Q: What surface of the target does the binder cover?

A: The target is a ChrR-like cupin domain-containing protein from Ilumatobacter. The binder, an antibody Fv, covers a set of strands rich in aromatic and aliphatic side chains, along with neighbouring loops and the C-terminal end of the sequence. Every gain, loss or lack of change described here is estimated by computation rather than measured, as is every structure.

Q: Here is the target sequence: MGYRSDMTDPETNTAAPTGWTFTDSGAVDWQPIAEKASMKVLGIADGKMIATFKFDAGYVGGVHHHEEPEFSYILEGSMTSQGVHMDAGHAYAAQTGTTHDDFRSETGCTLVSVFKIPG

And here is the starting design: VH: QVQLVQSGAEVKKPGSSVKVSCKASGGTSKNYDISWVRQAPGQGLEYLGWINIKQQLTKYNEKFKGRVTITADKSTSTAYMELSSLRSEDTAVYYCARLQYFESDDEEYFDYWGQGTMVTVSS VL: DVVMTQSPLSLPVTLGQPASISCRSSQSQYYHGVPAQYYWFQQRPGQSPRRLIYKISNRDSGVPDRFSGSGSGTDFTLKISRVEAEDVGVYYCMQSLLFLATFGQGTKLEIK

The two are predicted to dock like this:
Amino acid sequence: MGYRSDMTDPETNTAAPTGWTFTDSGAVDWQPIAEKASMKVLGIADGKMIATFKFDAGYVGGVHHHEEPEFSYILEGSMTSQGVHMDAGHAYAAQTGTTHDDFRSETGCTLVSVFKIPG
Amino acid sequence: QVQLVQSGAEVKKPGSSVKVSCKASGGTSKNYDISWVRQAPGQGLEYLGWINIKQQLTKYNEKFKGRVTITADKSTSTAYMELSSLRSEDTAVYYCARLQYFESDDEEYFDYWGQGTMVTVSS
Amino acid sequence: DVVMTQSPLSLPVTLGQPASISCRSSQSQYYHGVPAQYYWFQQRPGQSPRRLIYKISNRDSGVPDRFSGSGSGTDFTLKISRVEAEDVGVYYCMQSLLFLATFGQGTKLEIK
């Protein structure tokens, strides 16, 4: 039926407006960032990042503190965050000043996050 | 082997701008992340920012926000760092470098540094 | 912001003797459980920096065995078991996470 053109298609997009970037996640390679963890940087603006993360089955994250709000949306698979089980289509938002001390994926997951880059 | 070759030394007046180039040559055909680091005379290393040449994504040290602009031409594998509103405190050697930020199991991990570009800001 | 603090800032050493440089980060930073990474660089007089140690304790190719790195949490150490004349220079620790890097002030190693 109908198909959408990707606005970030390199063949048709010669320049982005000033202050904007457009990214096709399918054109970005996964980068390993730790054992059982990979990421794709999708965009950076005003000290914040939008990125896709992939966690392999059995991933257990360390503790981190939120200096600014963090937003995540589960694309595939499942995870547990702060004791709450989350599946594809579920999301969380964490306020500034909270601590993320329960972040794990028994079966693996992929998610999009928006967060402040450290520093 | 990868080499990073920078443009030559520059003498600038306060209030002007400088643009330093960094061309990557040798090695693989992959795009490279390029970081910019400076060192004032007799001082330590100071990080300015980073660019992913393939994605055209940048991250700046907030200390230099609004004064530094990092760009790249992926067809020539060349990164550029422009610093505006120059002051005497900006007198330094400016390095481009490829610094590995992510763990990789597939390739030998290396850092590469340009030769440095002296920028002198004097009235 | 992360601050990396080195000690000492000046290190005169007799040839053949050991040297030790400490580095402390003001905090560890993790996103989704991904730890910050820690590095040591050497800058010989008149040269660009070069990396010696990556991820706390791994020597780069071509770095002599007399260099070793260790540490955990926010405290890290570079050791030189027997200082040689070619080791003269300035040593920097660095923390990186998600494209942000922060250098320590540097430690100038000199032969006395």

How are the residues labelled?

A: HC and LC mark the binder's heavy and light chains. Numbering runs sequentially along each chain and follows no antibody scheme.

Q: What happens in the first round, with LC tyrosine 30 to histidine?

A: Computed binding stays about the same. The tyrosine rests against target His64, while the smaller histidine only grazes target Val63 and His64, so that packing seems to matter little. The starting design stays.

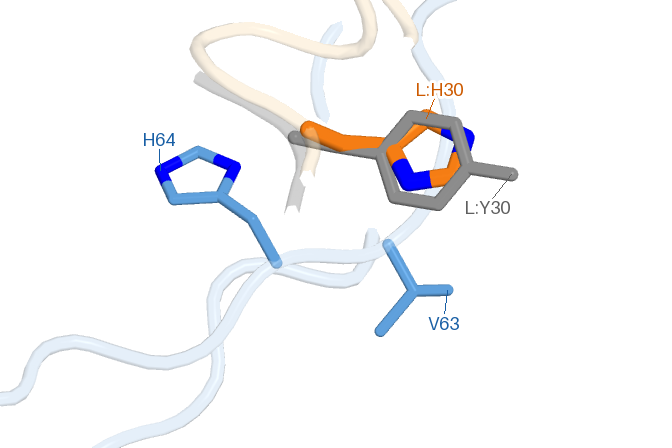
LC tyrosine 30 to histidine, with the old side chain in gray, the new one in orange, and target Val63 and His64 in blue. Dashes in these pictures mark polar contacts in a single prediction; the discussion ignores those that don't recur across predictions.

Q: What about LC tyrosine 31 to phenylalanine?

A: The swap is predicted to make little difference and is not kept. The ring still lies against target Phe115 and Pro118 and also reaches target Phe53 and Glu70. The hydroxyl appears dispensable in this arrangement.

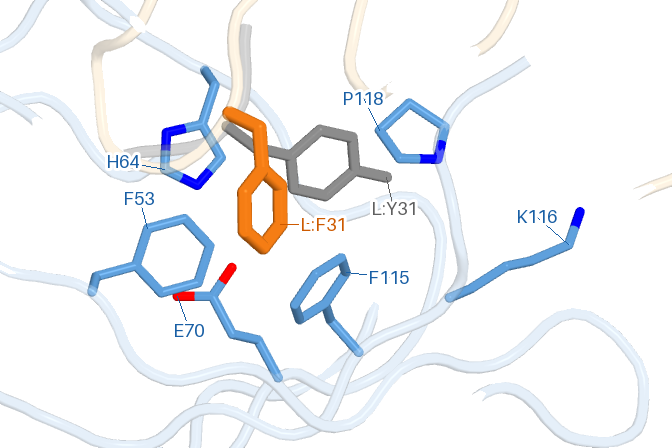
LC tyrosine 31 to phenylalanine, near target Phe53, Glu70, Phe115 and Pro118.

Q: And HC glutamine 55 to methionine?

A: Computed binding goes down, so glutamine stays. It touches target Val28 and hydrogen-bonds to the backbone of target Val41. Methionine meets target Thr23 and Val28 but has no amide to make that bond. The salt bridge from HC Lys54 to target Asp29 also disappears. The lost polar contacts probably outweigh the new packing.

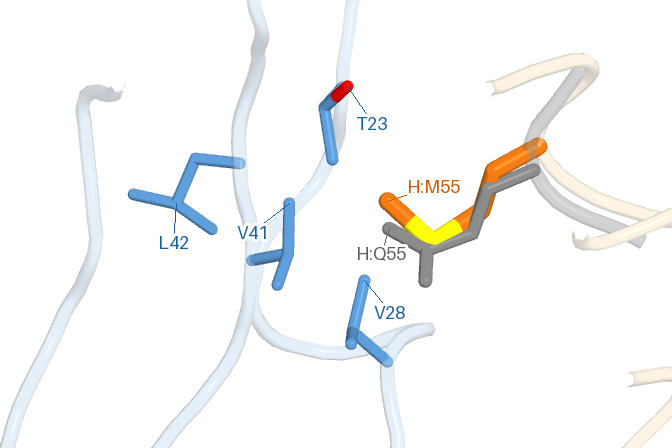
HC glutamine 55 to methionine, beside target Thr23, Val28 and Val41.

Q: What does LC glycine 33 to phenylalanine do?

A: It is predicted to strengthen binding greatly, giving the best design so far. Glycine, with no side chain, only skims the target around Tyr59 and His64. The new ring settles among target Phe53, Phe55, His64, His100, Phe103 and Leu111, and filling this largely aromatic pocket likely explains the gain. Its neighbours adjust too: LC Tyr31 leaves target Phe115 for target Lys116 and Ile117.

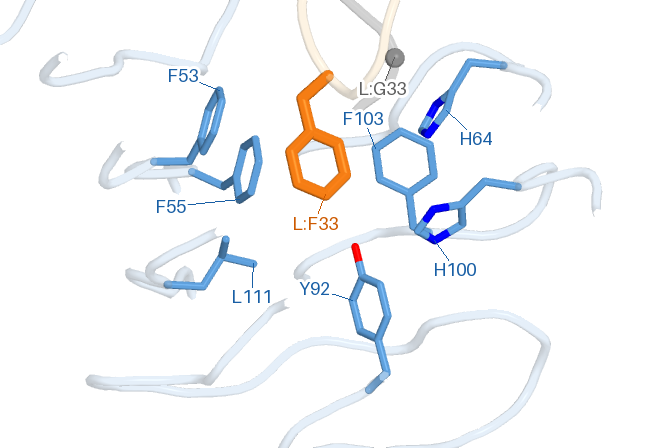
LC glycine 33 to phenylalanine among target Phe53, Phe55, His64, His100 and Phe103, with the old binder laid onto the new pose.

Q: How does LC proline 35 to glutamate fare?

A: Computed binding goes up, and the swap is carried forward. Proline sits against target Ile33 and Ala34, whereas glutamate forms a backbone-to-backbone hydrogen bond with target Ile33. Proline lacks a backbone NH and restricts the chain's shape, so the benefit may come from the freed backbone more than from the charge.

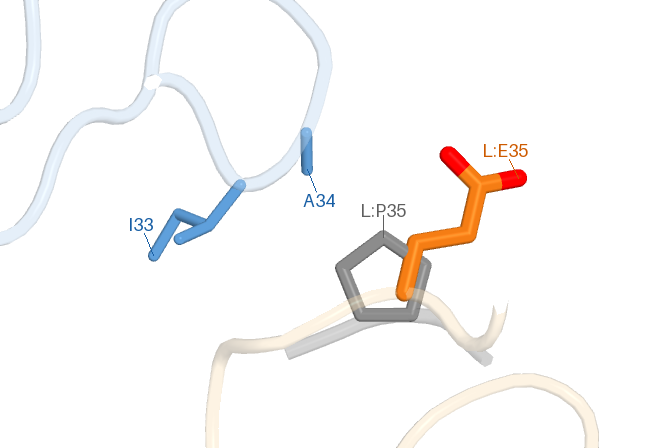
LC proline 35 to glutamate, beside target Ile33 and Ala34.

Q: What comes of pairing HC phenylalanine 102 to valine with LC tyrosine 31 to phenylalanine?

A: Together they are predicted to weaken binding sharply, and neither is kept. HC Phe102 leans on target Gln31, while the shorter valine finds no lasting contact. At LC position 31, phenylalanine still lies along target Lys116, Ile117 and Pro118 but loses the tyrosine's hydrogen bond to the backbone of target Lys116. That swap is neutral in the second round, but the bond is absent there, so either change or both could be responsible here.

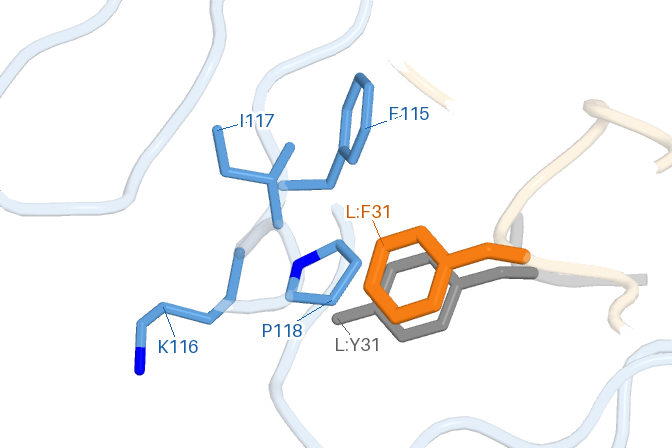
LC tyrosine 31 to phenylalanine, alongside target Phe115, Lys116, Ile117 and Pro118.

Q: What about HC tyrosine 32 to leucine?

A: Computed binding holds level. Neither side chain is in steady contact with the target, and tyrosine stays.

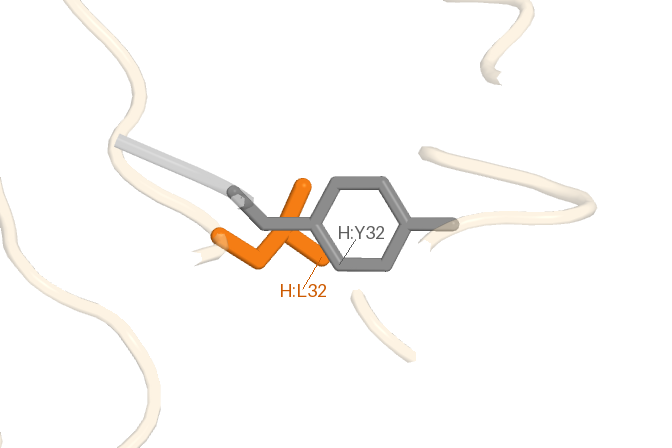
HC tyrosine 32 to leucine, with no target residue close enough to draw.

Q: And LC tyrosine 31 to tryptophan?

A: No real change in binding is predicted, so the swap is dropped. Tryptophan preserves both the packing along target Lys116 to Pro118 and the hydrogen bond to the target Lys116 backbone, plausibly because its ring NH can donate as a hydroxyl does. Reaching target Glu67 brings no evident benefit.

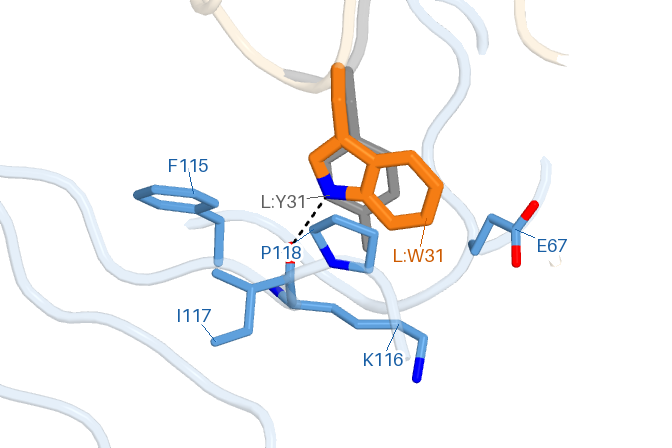
LC tyrosine 31 to tryptophan, near target Glu67, Lys116, Ile117 and Pro118.

Q: What happens with HC glutamate 103 to leucine plus LC leucine 100 to tyrosine?

A: Computed binding goes up, and both join the best design so far. The glutamate touches only target Pro32. HC Leu103 lies along target Pro32, Ile33 and Ala34, a nonpolar stretch that should suit it, and bonds backbone to backbone with that proline. Next door, HC Phe102 regains target Ile33 and Met39. LC Tyr100 keeps the contact with target Pro118 and adds target Gly119. This round alone cannot divide the credit.

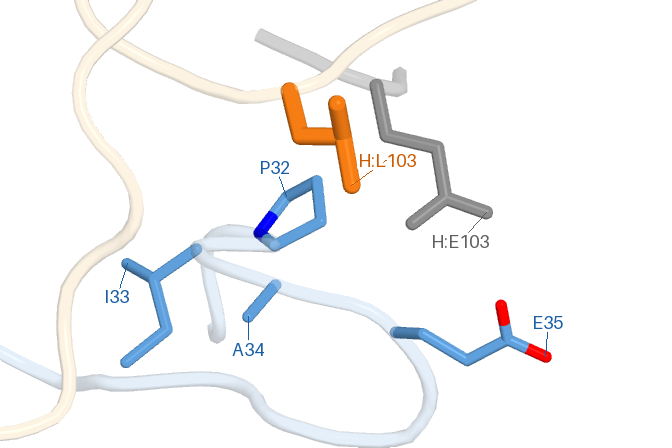
HC glutamate 103 to leucine beside target Pro32, Ile33 and Ala34, with the old binder laid onto the new pose.

Q: What does LC glutamate 35 to proline do in this setting?

A: It is predicted to weaken binding, so glutamate remains. Proline touches target Ile33 and Ala34, but the backbone bond to target Ile33 is gone, and HC Leu103 loses its own bond to target Pro32. This suggests that the two binder loops support each other along this strand.

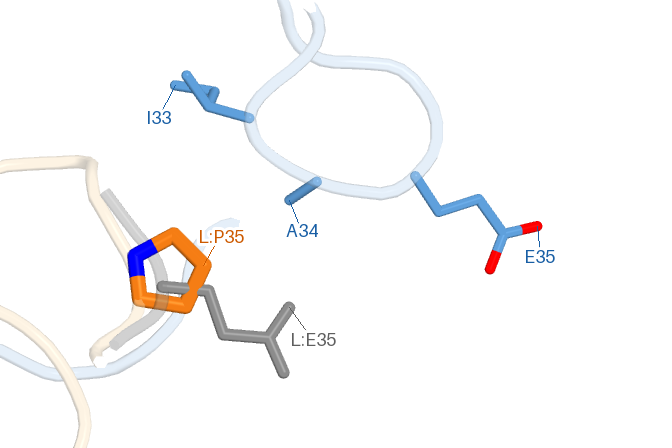
LC glutamate 35 to proline, next to target Ile33, Ala34 and Glu35.

Q: How about LC leucine 97 to valine?

A: Computed binding is essentially unchanged. Leucine presses on target Pro118 and the shorter valine only brushes it, so close packing here seems optional. Leucine is retained.

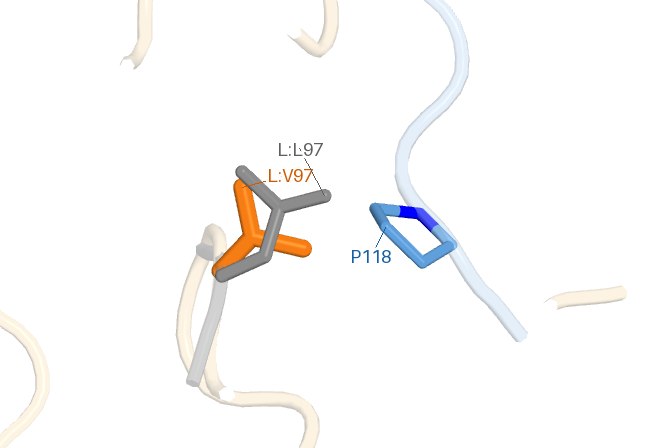
LC leucine 97 to valine, beside target Pro118.

Q: And HC serine 29 to phenylalanine?

A: The predicted effect is neutral, and serine stays. Neither residue has a stable contact with the target, so the added ring apparently has nothing to fill.

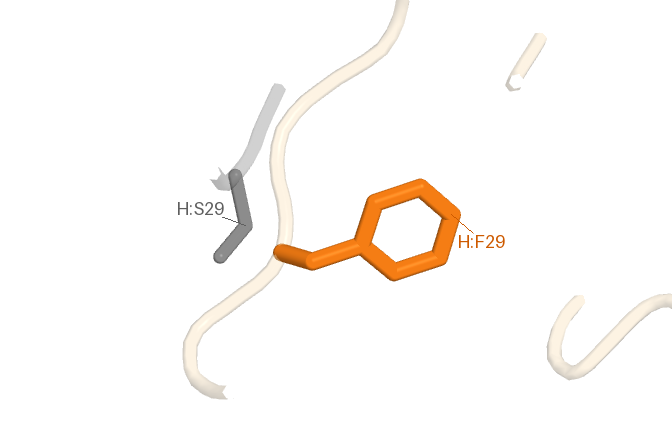
HC serine 29 to phenylalanine, with no target residue near enough to show.

Q: What if HC serine 29 to phenylalanine and LC leucine 97 to valine come together?

A: Computed binding again stays about level, and the pair is set aside. Each behaves as it does alone: the phenylalanine does not engage the target, and the valine just grazes target Pro118.

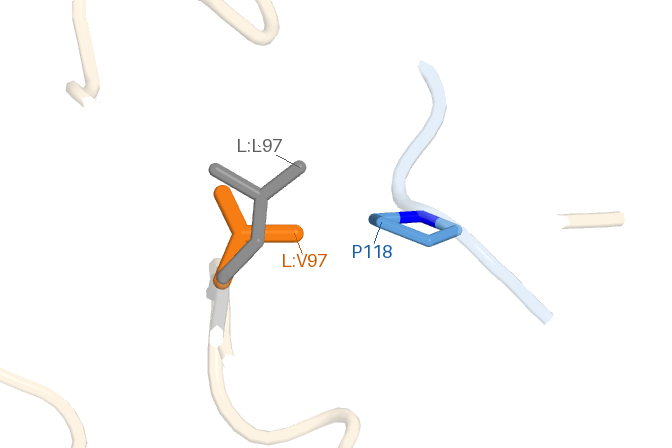
LC leucine 97 to valine, shown with target Pro118.

Q: What about HC tyrosine 101 to phenylalanine with LC tyrosine 100 to leucine?

A: The pair leaves predicted binding much as it is and is not adopted. Neither ring at HC position 101 holds a target contact, and leucine at LC position 100 covers target Pro118 and Gly119 as tyrosine does. This hints that HC Leu103 supplies the earlier joint gain, though no round tests it alone.

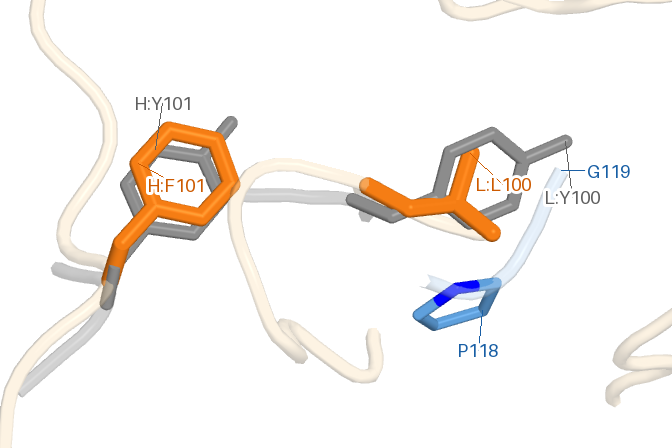
LC tyrosine 100 to leucine and HC tyrosine 101 to phenylalanine, with target Pro118 and Gly119.

Q: And HC glutamate 108 to aspartate?

A: Computed binding hardly moves. The swap shortens an acidic side chain that has no steady target contact in either form, and glutamate stays.

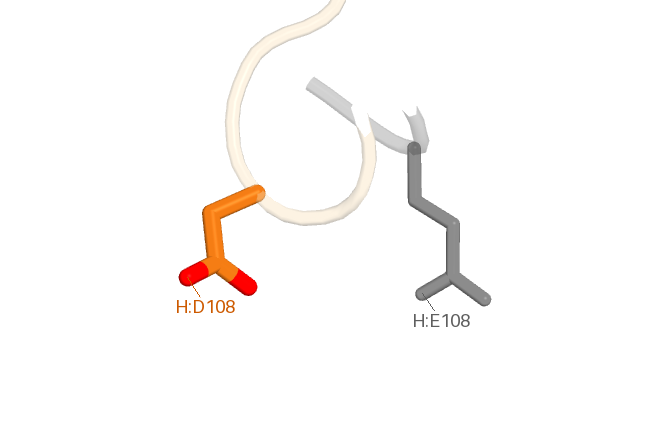
HC glutamate 108 to aspartate, with the old binder laid onto the new pose and no target residue close enough to draw.

Q: Which design comes out best overall?

A: It carries LC glycine 33 to phenylalanine, LC proline 35 to glutamate, HC glutamate 103 to leucine and LC leucine 100 to tyrosine. It is predicted to bind far better than the start, and its interface is modelled with confidence.

Its sequence is: VH: QVQLVQSGAEVKKPGSSVKVSCKASGGTSKNYDISWVRQAPGQGLEYLGWINIKQQLTKYNEKFKGRVTITADKSTSTAYMELSSLRSEDTAVYYCARLQYFLSDDEEYFDYWGQGTMVTVSS VL: DVVMTQSPLSLPVTLGQPASISCRSSQSQYYHFVEAQYYWFQQRPGQSPRRLIYKISNRDSGVPDRFSGSGSGTDFTLKISRVEAEDVGVYYCMQSLLFYATFGQGTKLEIK

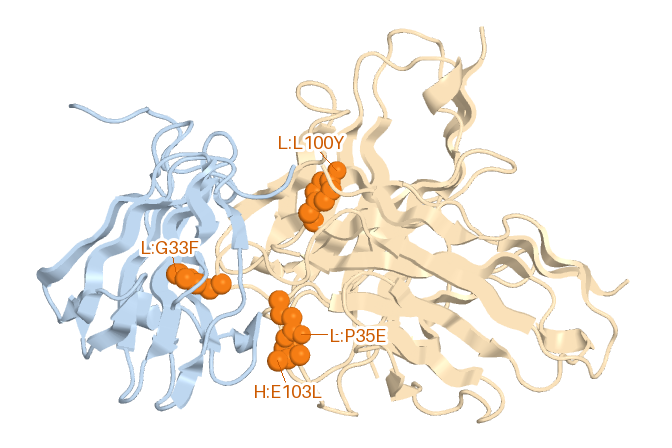
The whole final complex, with the target in pale blue, the binder in pale orange and the side chains that differ from the start as orange spheres.

Q: What does this target want from a binder?

A: Above all, the predictions favor an aromatic ring at LC position 33, in the pocket lined by target Phe53, Phe55, His64, His100 and Phe103. They also favor backbone hydrogen bonds to target Pro32 and Ile33, made by a nonpolar leucine at HC position 103 and by glutamate at LC position 35.

Worth preserving are HC Gln55, which bonds to the target Val41 backbone, and probably both the ring of HC Phe102 and an aromatic hydrogen-bond donor at LC position 31. Leucine and tyrosine both seem acceptable at LC position 100. LC His32, LC Leu98, LC Phe99 and HC Leu57 also line the modelled interface, though no round varies them.

The predictions argue against proline at LC position 35, methionine at HC position 55, and removing the HC Phe102 ring and LC Tyr31 hydroxyl together. Swaps at positions that stay out of contact with the target bring no computed gain.